Design review of a minibinder against a TniQ family protein

A tryptophan is the most distinctive residue at this site, offering both a broad aromatic face and a ring NH that can donate a hydrogen bond. It lies in a helix of the target, a TniQ family protein from Gammaproteobacteria. All structures and binding outcomes here come from computation, not measurement.

Target sequence: MRCFPVPYPDELIYSLVARAGIRSAITSSKQLLDEVYGDRKVIATIDLPSHLSSISEQLVNTGRFDVQQLIYEHTMFPIYAPFVDESIRVRAMERMEHCAKGSVHLMLGAPASIVKTSDDFCVCPACVAEQKQKFGESYWSRLWFLPSLPYCPEHGLLNKSTTSYHDSRHTYHACGRIQCQPFLCNHQNITAQRFAYLALMNPLMILVKIIKLRWIHILSYDQMVSRKINNQTTRCANSIFYTTLFTNSAPNYT

Starting binder, 66 residues: MRRLSRGELEQAKSDLKSVIRQVKRIGYTNEEFRENLRELRELFRRGFPDDREYFDSLFDELDRLM

Backbone model:
Amino acid sequence: MRCFPVPYPDELIYSLVARAGIRSAITSSKQLLDEVYGDRKVIATIDLPSHLSSISEQLVNTGRFDVQQLIYEHTMFPIYAPFVDESIRVRAMERMEHCAKGSVHLMLGAPASIVKTSDDFCVCPACVAEQKQKFGESYWSRLWFLPSLPYCPEHGLLNKSTTSYHDSRHTYHACGRIQCQPFLCNHQNITAQRFAYLALMNPLMILVKIIKLRWIHILSYDQMVSRKINNQTTRCANSIFYTTLFTNSAPNYT
Amino acid sequence: MRRLSRGELEQAKSDLKSVIRQVKRIGYTNEEFRENLRELRELFRRGFPDDREYFDSLFDELDRLM
């Protein structure tokens, strides 16, 4: 693509591709997939996209944005990564780089989470105002797609679309092209959202904290007696993740 | 404390190598990160007393990178 846009801070790959289509005046979803990926079968995935080598190639003239940088800065990968072992993490990144044959979500334990994100688009109106002031346009921030409840970590409640991003598997919808409405949240899990937010903003810090928590639990006699997992420490870490994030038992860091 | 398995020892090595890889990539840390890393060192000294020299060498590498 001749005029592929540079990613904004926290911009989802989904948003970057949608902006590329608008800037090149491409109205056909299949033509956009051909121009970006050379593949009309690519699924427009919001959280854990694949074919990221094609995106990195579009950005090669910037001298920036290798595939690992795209994964850690422009996808939701960092919220799942600390809870799987390194071999799974590396394999998942390879799948995201190329064709995601099989589900990267399954490899990272995303379907086992009892807290699902909405299938709808989410937007923070205050963030959009800041984006327009600083960059001149709106874009989908990964901060609006944190698991648990849709909640902007900086401004509070999100607006939510009635359109699911699953409704058009090959279409990239720009942030300014989807109408969203206020909705009421019955429940907030601020602790779970705080961990997910920190995982996006400081993935190294969250990696060390999750590793430390896992070893505190492994070295505890009571926890070690109750575990019977062969060589799958990842499943133990996922169980701790559920307990910490979704039962409101996270440590208080006062 | 129960005797830890060979699999758990290998997981601990993998965990610490993951941290080293990410520190090398990012190249910036803060005091909160250093505090968590010091706590992790003490956990590994307690959990793997027979492998102290090995793990301390990896934590020393992290200190040099920071």

That tryptophan is Trp215, and the binder meets the surface around it mainly with two helices. Every residue discussed with a number below 50 is the binder's, and the rest are the target's. Each mutant is built on and compared with the current lead, initially the starting binder.

1. Ile26Phe+Phe33Val improves predicted binding and becomes the current lead. In the binder's first helix, Ile26 lay against target Leu204, whereas the phenylalanine reaches Tyr72 and Pro203, both good partners for an aromatic ring. In the second helix, the smaller Val33 keeps Leu204 and Met205 but gives up Val208. Relocating the aromatic bulk may suit this patch, though neither substitution is tested alone.

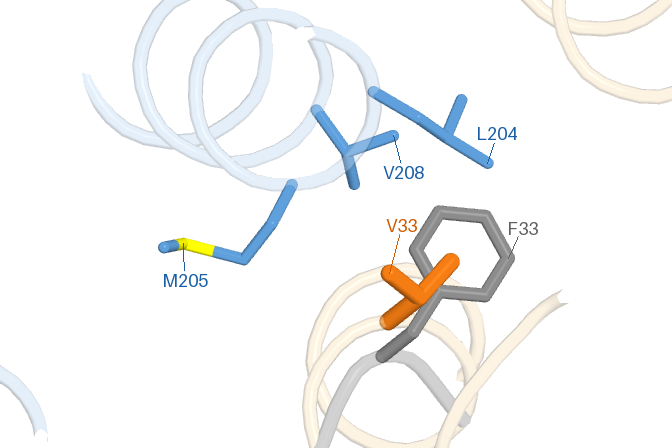
Phe33Val beside target Leu204, Met205 and Val208, with the old side chain gray, the new one orange and target residues blue. Only one of the repeated predictions is pictured each time, with dashes for its possible hydrogen bonds; some don't hold up in repeat predictions, and the text doesn't count them.

2. Ser18His+Glu32Leu is far less likely to bind, by the model. Ser18, in the first helix, hydrogen-bonded to target Glu86 and Arg89. Histidine bonds to Tyr72 and Glu86 and presses against Arg89 and Leu207, while binder Gln22 loses its own bond to Tyr72. In the second helix, Leu32 forfeits a salt bridge to Lys209 and only grazes Met205. Crowding at 18 is one possible cause.

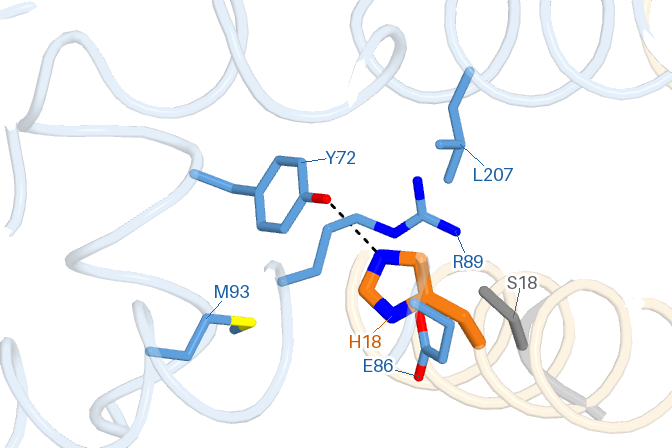
Ser18His with target Tyr72, Glu86, Arg89 and Leu207.

3. Arg25Gly+Glu32His leaves predicted binding essentially unchanged. Arg25, late in the first helix, rested on target Gln68 and hydrogen-bonded to its backbone, while glycine hardly reaches it. His32 stays against Met205 without the Lys209 salt bridge. Both polar contacts appear dispensable, which points toward position 18 as the trouble in the previous mutant.

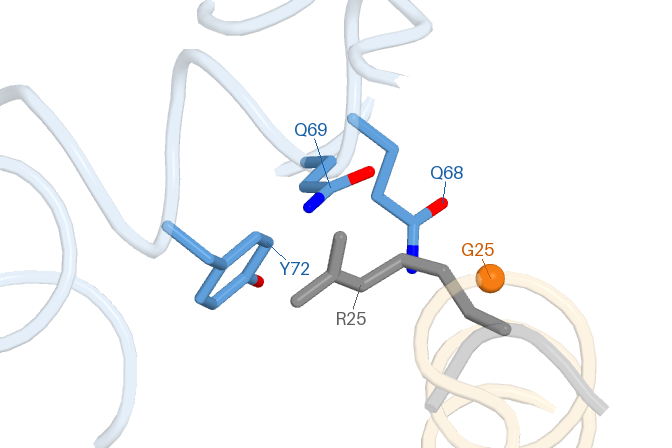
Arg25Gly with target Gln68, Gln69 and Tyr72.

4. With Gln22Leu+Arg25Gln, predicted binding is improved, and this mutant takes over as the current lead. Gln22, in the first helix, hydrogen-bonded to target Tyr72 and touched Leu207. Leucine trades that bond for nonpolar contact across Tyr72, Leu204 and Leu207, plausibly a better match for such a greasy patch. Gln25 keeps the bond to the Gln68 backbone and adds one to its side chain.

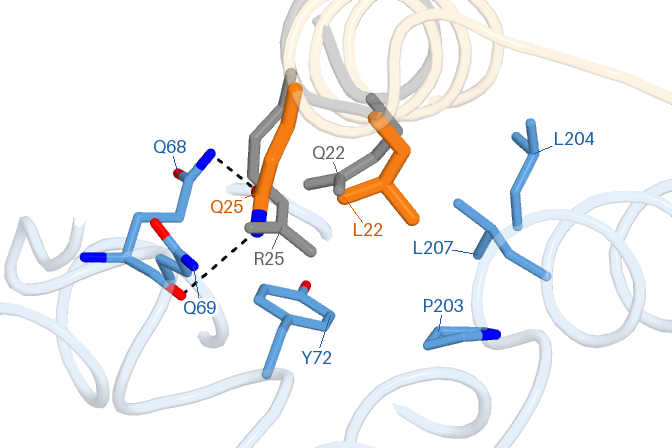
Gln22Leu+Arg25Gln with target Gln68, Tyr72, Leu204 and Leu207.

5. Asp15Glu+Phe26Trp+Glu32Asp sharply reduces predicted binding. Like Asp15 before it in the first helix, Glu15 touches target Ile211, forms a salt bridge with Arg214 and hydrogen-bonds to Trp215. Trp26 adds Leu204 to the phenylalanine's partners, and Asp32 keeps the Lys209 salt bridge but leaves Met205. The contacts do not explain so large a drop, although the longer acid or larger ring could strain the fit.

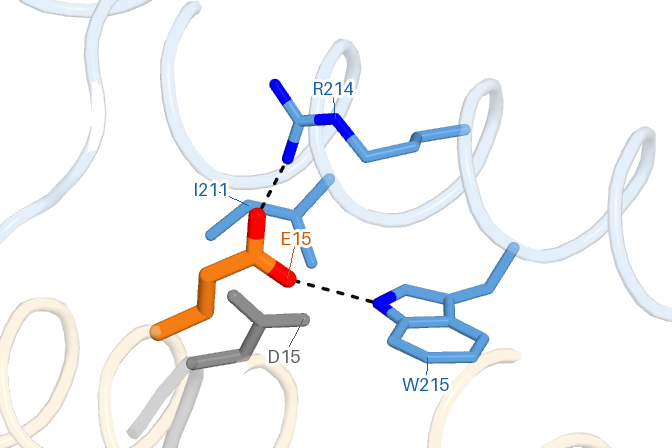
Asp15Glu with target Ile211, Arg214 and Trp215.

6. Ser14Ala+Leu37Phe is less likely to bind, by the model. Ser14, in the first helix, only brushed target Glu86, and alanine has no lasting contact. In the second helix, Phe37 retains leucine's contact with Val208 and extends to Leu204, while binder Gln25 loses its bond to the Gln68 backbone. The ring may be too bulky here, but the two substitutions cannot be separated.

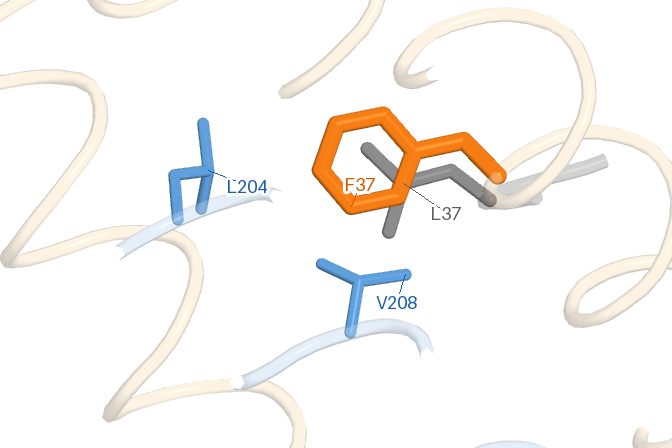
Leu37Phe with target Leu204 and Val208.

7. Asn30Asp+Gly47Met makes no real difference to predicted binding. Loop position 30 stays at the fringe of target Asn202. At the end of the second helix, methionine lies against Trp215 and Leu219, where glycine scarcely reached Leu219. Binder Leu4 and Leu40 lose their respective contacts with Leu219 and Trp215, so the methionine may only redistribute the packing.

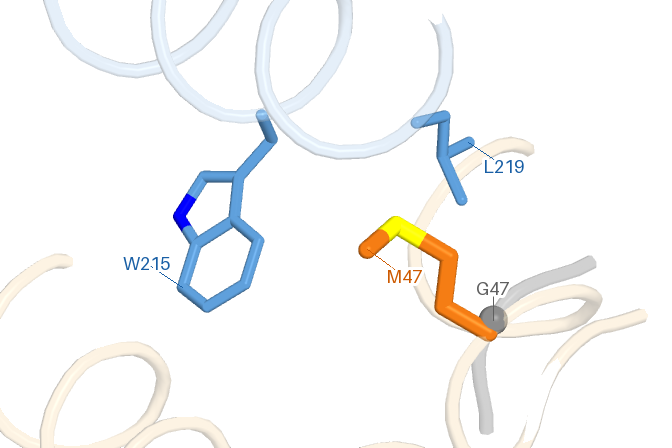
Gly47Met with target Trp215 and Leu219.

8. For Leu4Ser+Glu32Lys, predicted binding is about the same. Serine in the binder's N-terminal loop gives up most of leucine's contact with target Leu219. Lys32 still touches Met205 but cannot form a salt bridge with Lys209. Tolerance of a full charge reversal is further evidence that this bridge contributes little.

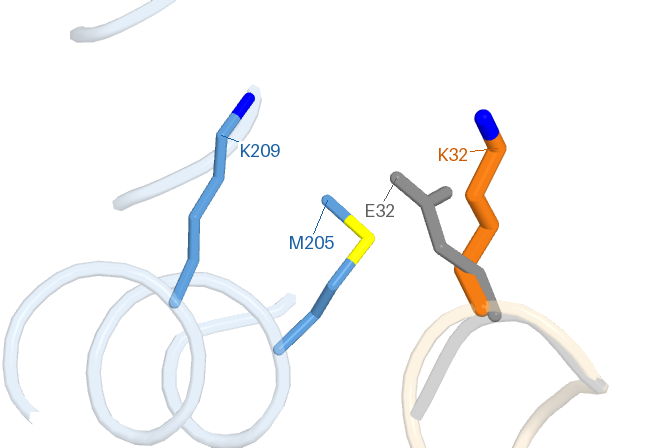
Glu32Lys with target Met205 and Lys209.

9. Arg2Ile+Ser14Arg is about as likely to bind as the current lead, by the model. In the N-terminal loop, position 2 moves from target Tyr221 to Leu219 and Gln223. Arg14 gains a salt bridge to Asp85 that serine could not make. Ion pairs at an interface's edge compete with water, which may explain the lack of benefit.

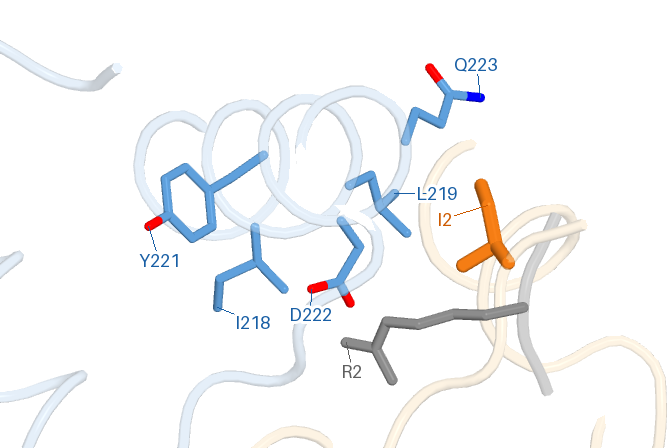
Arg2Ile with target Leu219, Tyr221 and Gln223.

10. Phe26Met+Tyr28His has little effect on predicted binding. Methionine keeps target Pro203 but loses Tyr72, which binder Gln25 now touches. In the loop between the helices, Tyr28 skimmed Asn202 and Leu204, and histidine skims only Leu204. A flexible nonpolar side chain seems able to stand in for the ring at 26.

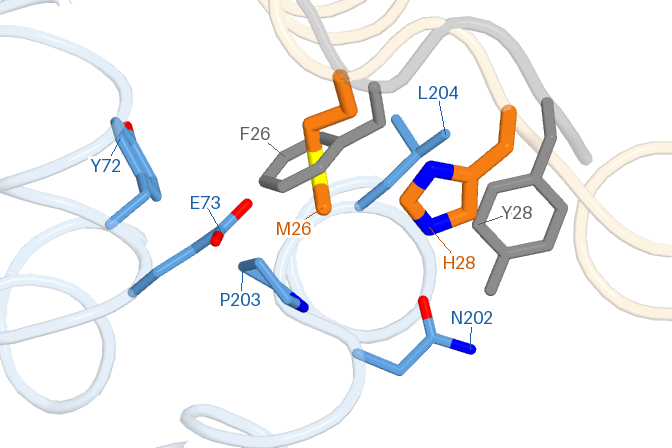
Phe26Met+Tyr28His with target Tyr72, Asn202, Pro203 and Leu204.

11. Asp15Leu+Leu22Gln brings a large fall in predicted binding. Leu15 still meets target Ile211 but has neither the Arg214 salt bridge nor the Trp215 hydrogen bond. Gln22 makes only glancing contact with Tyr72, Leu204 and Leu207, which leucine covered. Each substitution puts mismatched chemistry against its patch, and both may contribute.

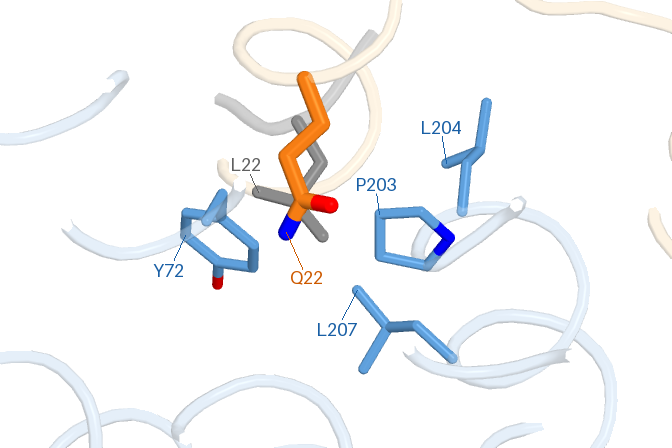
Leu22Gln with target Tyr72, Leu204 and Leu207.

12. Asp15Phe+Val19Ser+Leu40Tyr is much less likely to bind, by the model. Phe15 lies along target Leu207, Val208 and Ile211, abandoning Arg214 and Trp215. One turn along the helix, Ser19 loses valine's hold on Val208. In the second helix, Tyr40 hydrogen-bonds to the backbone of Val208 and Lys212 but leaves Trp215. The new contacts apparently cannot compensate for those lost around the tryptophan and Val208.

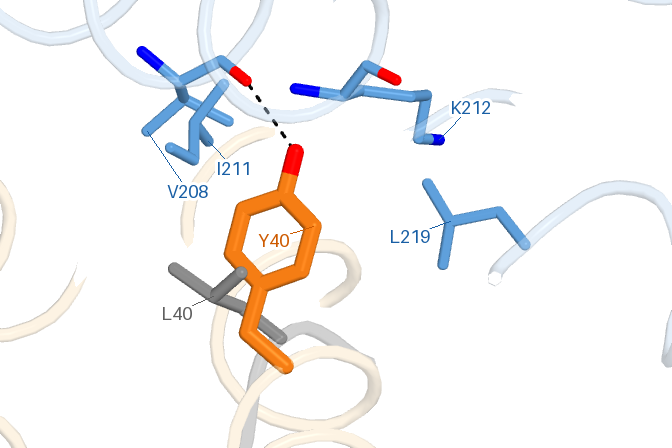
Leu40Tyr with target Val208, Ile211 and Lys212, the old binder laid onto the new pose.

13. Ser18Ala+Val19Ile+Gln25Met raises predicted binding and is carried forward as the current lead. Ala18 sits against target Glu86 as serine did, and alanine favors a helix. Ile19 reaches Ile211 as well as valine's partner, Val208. Met25 exchanges hydrogen bonds to Gln68 for contact along Gln68, Gln69 and Tyr72. Fuller nonpolar coverage by the first helix is a plausible reason, with no single substitution isolated.

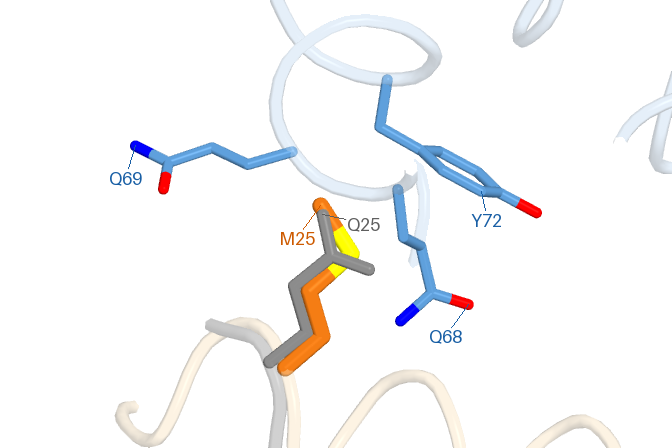
Gln25Met with target Gln68, Gln69 and Tyr72.

14. Predicted binding is reduced by Arg2Ala+Arg21Glu. In the current lead, Arg2 hydrogen-bonds to the backbone of target Ile218 and rests on Asp222 and Gln223. Arg21, in the first helix, bonds to Gln68 and Tyr72 and forms a salt bridge with Glu86, despite lying near Arg89. Neither replacement holds a stable contact. Because isoleucine was tolerated at 2, the charge reversal near Glu86 is the likelier cause.

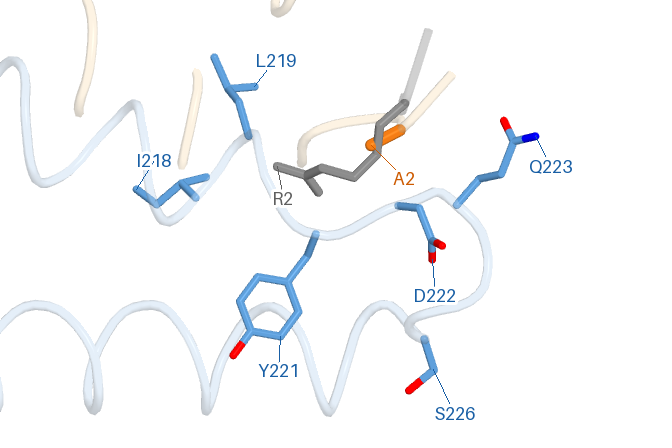
Arg2Ala with target Ile218, Asp222 and Gln223.

15. Ala18Asn+Met25Tyr+Asn36Leu lowers predicted binding greatly. Asn18 touches target Glu86 just as alanine did. Tyr25 keeps Gln68 and Gln69 and hydrogen-bonds to Glu73, but leaves Tyr72. In the second helix, Leu36 swaps a hydrogen bond to Lys212 for nonpolar contact with Val208, Lys209 and Lys212. The contacts single out no cause, though the result echoes the earlier enlargement of position 18.

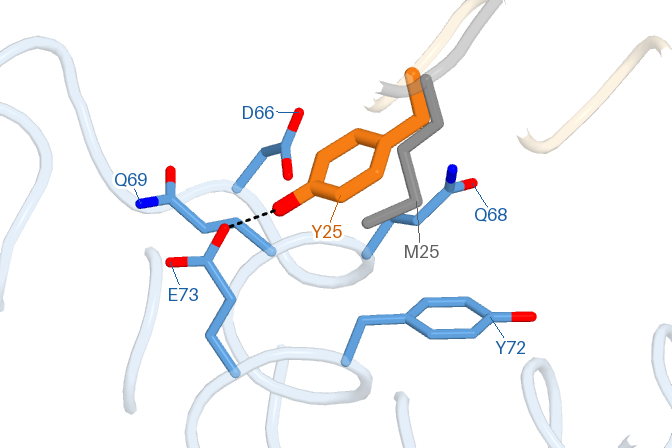
Met25Tyr with target Gln68, Gln69, Tyr72 and Glu73.

16. With Gln11Val+Leu40Val, predicted binding holds roughly steady. Val11, in the first helix, lies against target Trp215 as glutamine did. The shorter Val40 keeps Lys212 but withdraws from Ile211 and Trp215. Binder Leu43 picks up Lys212 and Trp215, perhaps making up the difference.

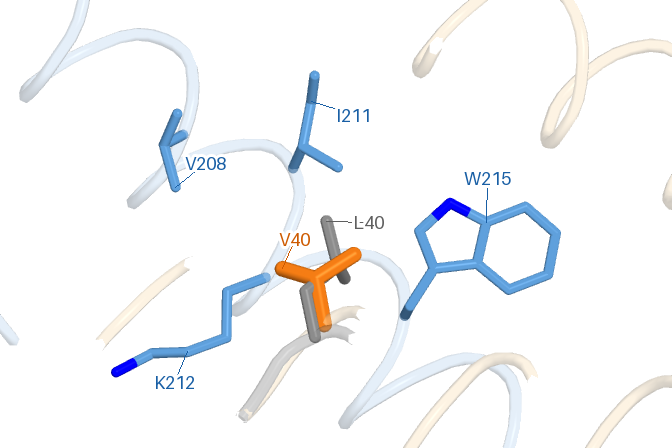
Leu40Val with target Val208, Ile211, Lys212 and Trp215.

17. Asn36Asp+Leu43Val is neither more nor less likely to bind, by the model. Asp36 replaces a hydrogen bond to target Lys212 with salt bridges to Lys209 and Lys212. Late in the second helix, Val43 retains leucine's partners, Ile216 and Leu219, and adds Trp215. As at position 32, pairing charges with these lysines seems to offer little.

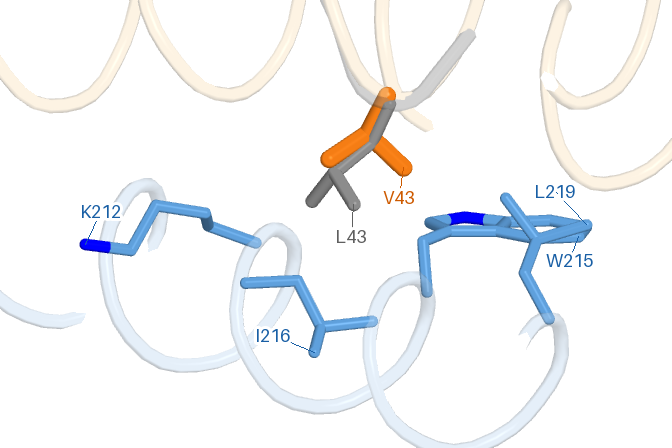
Leu43Val with target Trp215, Ile216 and Leu219.

18. Asp15Tyr+Glu39Met+Leu43Met cuts predicted binding severely. Tyr15 contacts target Leu207, Ile210, Ile211 and Trp215 but loses aspartate's salt bridge and hydrogen bond. In the second helix, Met39 drops a salt bridge to Lys212 and moves to Leu219, while Met43 leaves Ile216 for Ile211, Trp215 and Ile218, keeping Leu219. The binder shifts, separating its Ala18 from Glu86 and Ile19 from Val208. A bulky ring at 15 may be what displaces it.

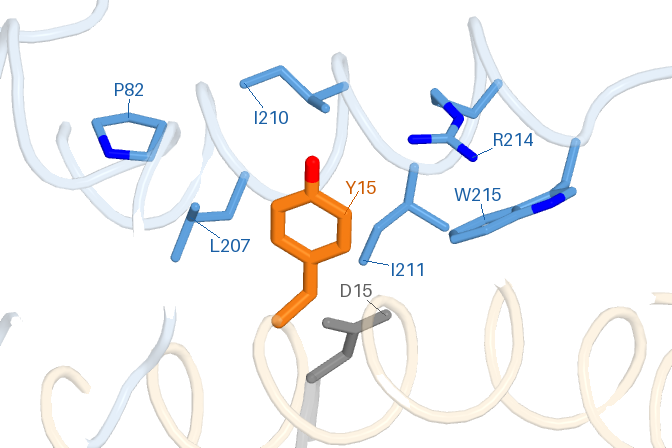
Asp15Tyr with target Leu207, Ile210, Ile211, Arg214 and Trp215.

The best design is mutant 13, which differs from the start by Ser18Ala+Val19Ile+Gln22Leu+Arg25Met+Ile26Phe+Phe33Val. Its predicted binding is far better than the starting binder's, and its interface is modelled with confidence.

Final binder: MRRLSRGELEQAKSDLKAIIRLVKMFGYTNEEVRENLRELRELFRRGFPDDREYFDSLFDELDRLM

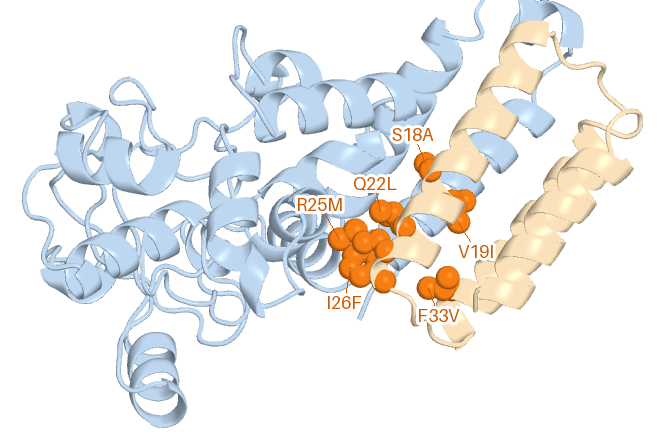
The whole final complex, with the target pale blue, the binder pale orange and side chains that differ from the start as orange spheres.

Against this target, the predictions favor a short acid at binder position 15, where aspartate engages both Arg214 and Trp215. Every mutant replacing it, even with glutamate, is predicted to bind far worse, although each carries other substitutions too. Binder Gln11, Ala12, Leu40, Phe44 and Phe48 help surround the tryptophan, and either leucine or valine serves at 40 and 43.

The predictions also favor moderately sized nonpolar side chains along the rest of the site: isoleucine at 19 against target Val208 and Ile211, leucine at 22 against Tyr72, Leu204 and Leu207, methionine at 25 against Gln68 and Tyr72, phenylalanine or methionine at 26 against Pro203, and valine at 33 against Leu204 and Met205. Near target Glu86, they favor a small residue at 18 and arginine at 21.

Added salt bridges to target Asp85, Lys209 or Lys212 bring no predicted gain. Judging from combined substitutions, the changes to avoid are replacing Asp15, enlarging 18, making 19 or 22 polar, putting an acid at 21, and introducing tryptophan at 26 or aromatic rings at 25, 37 or 40.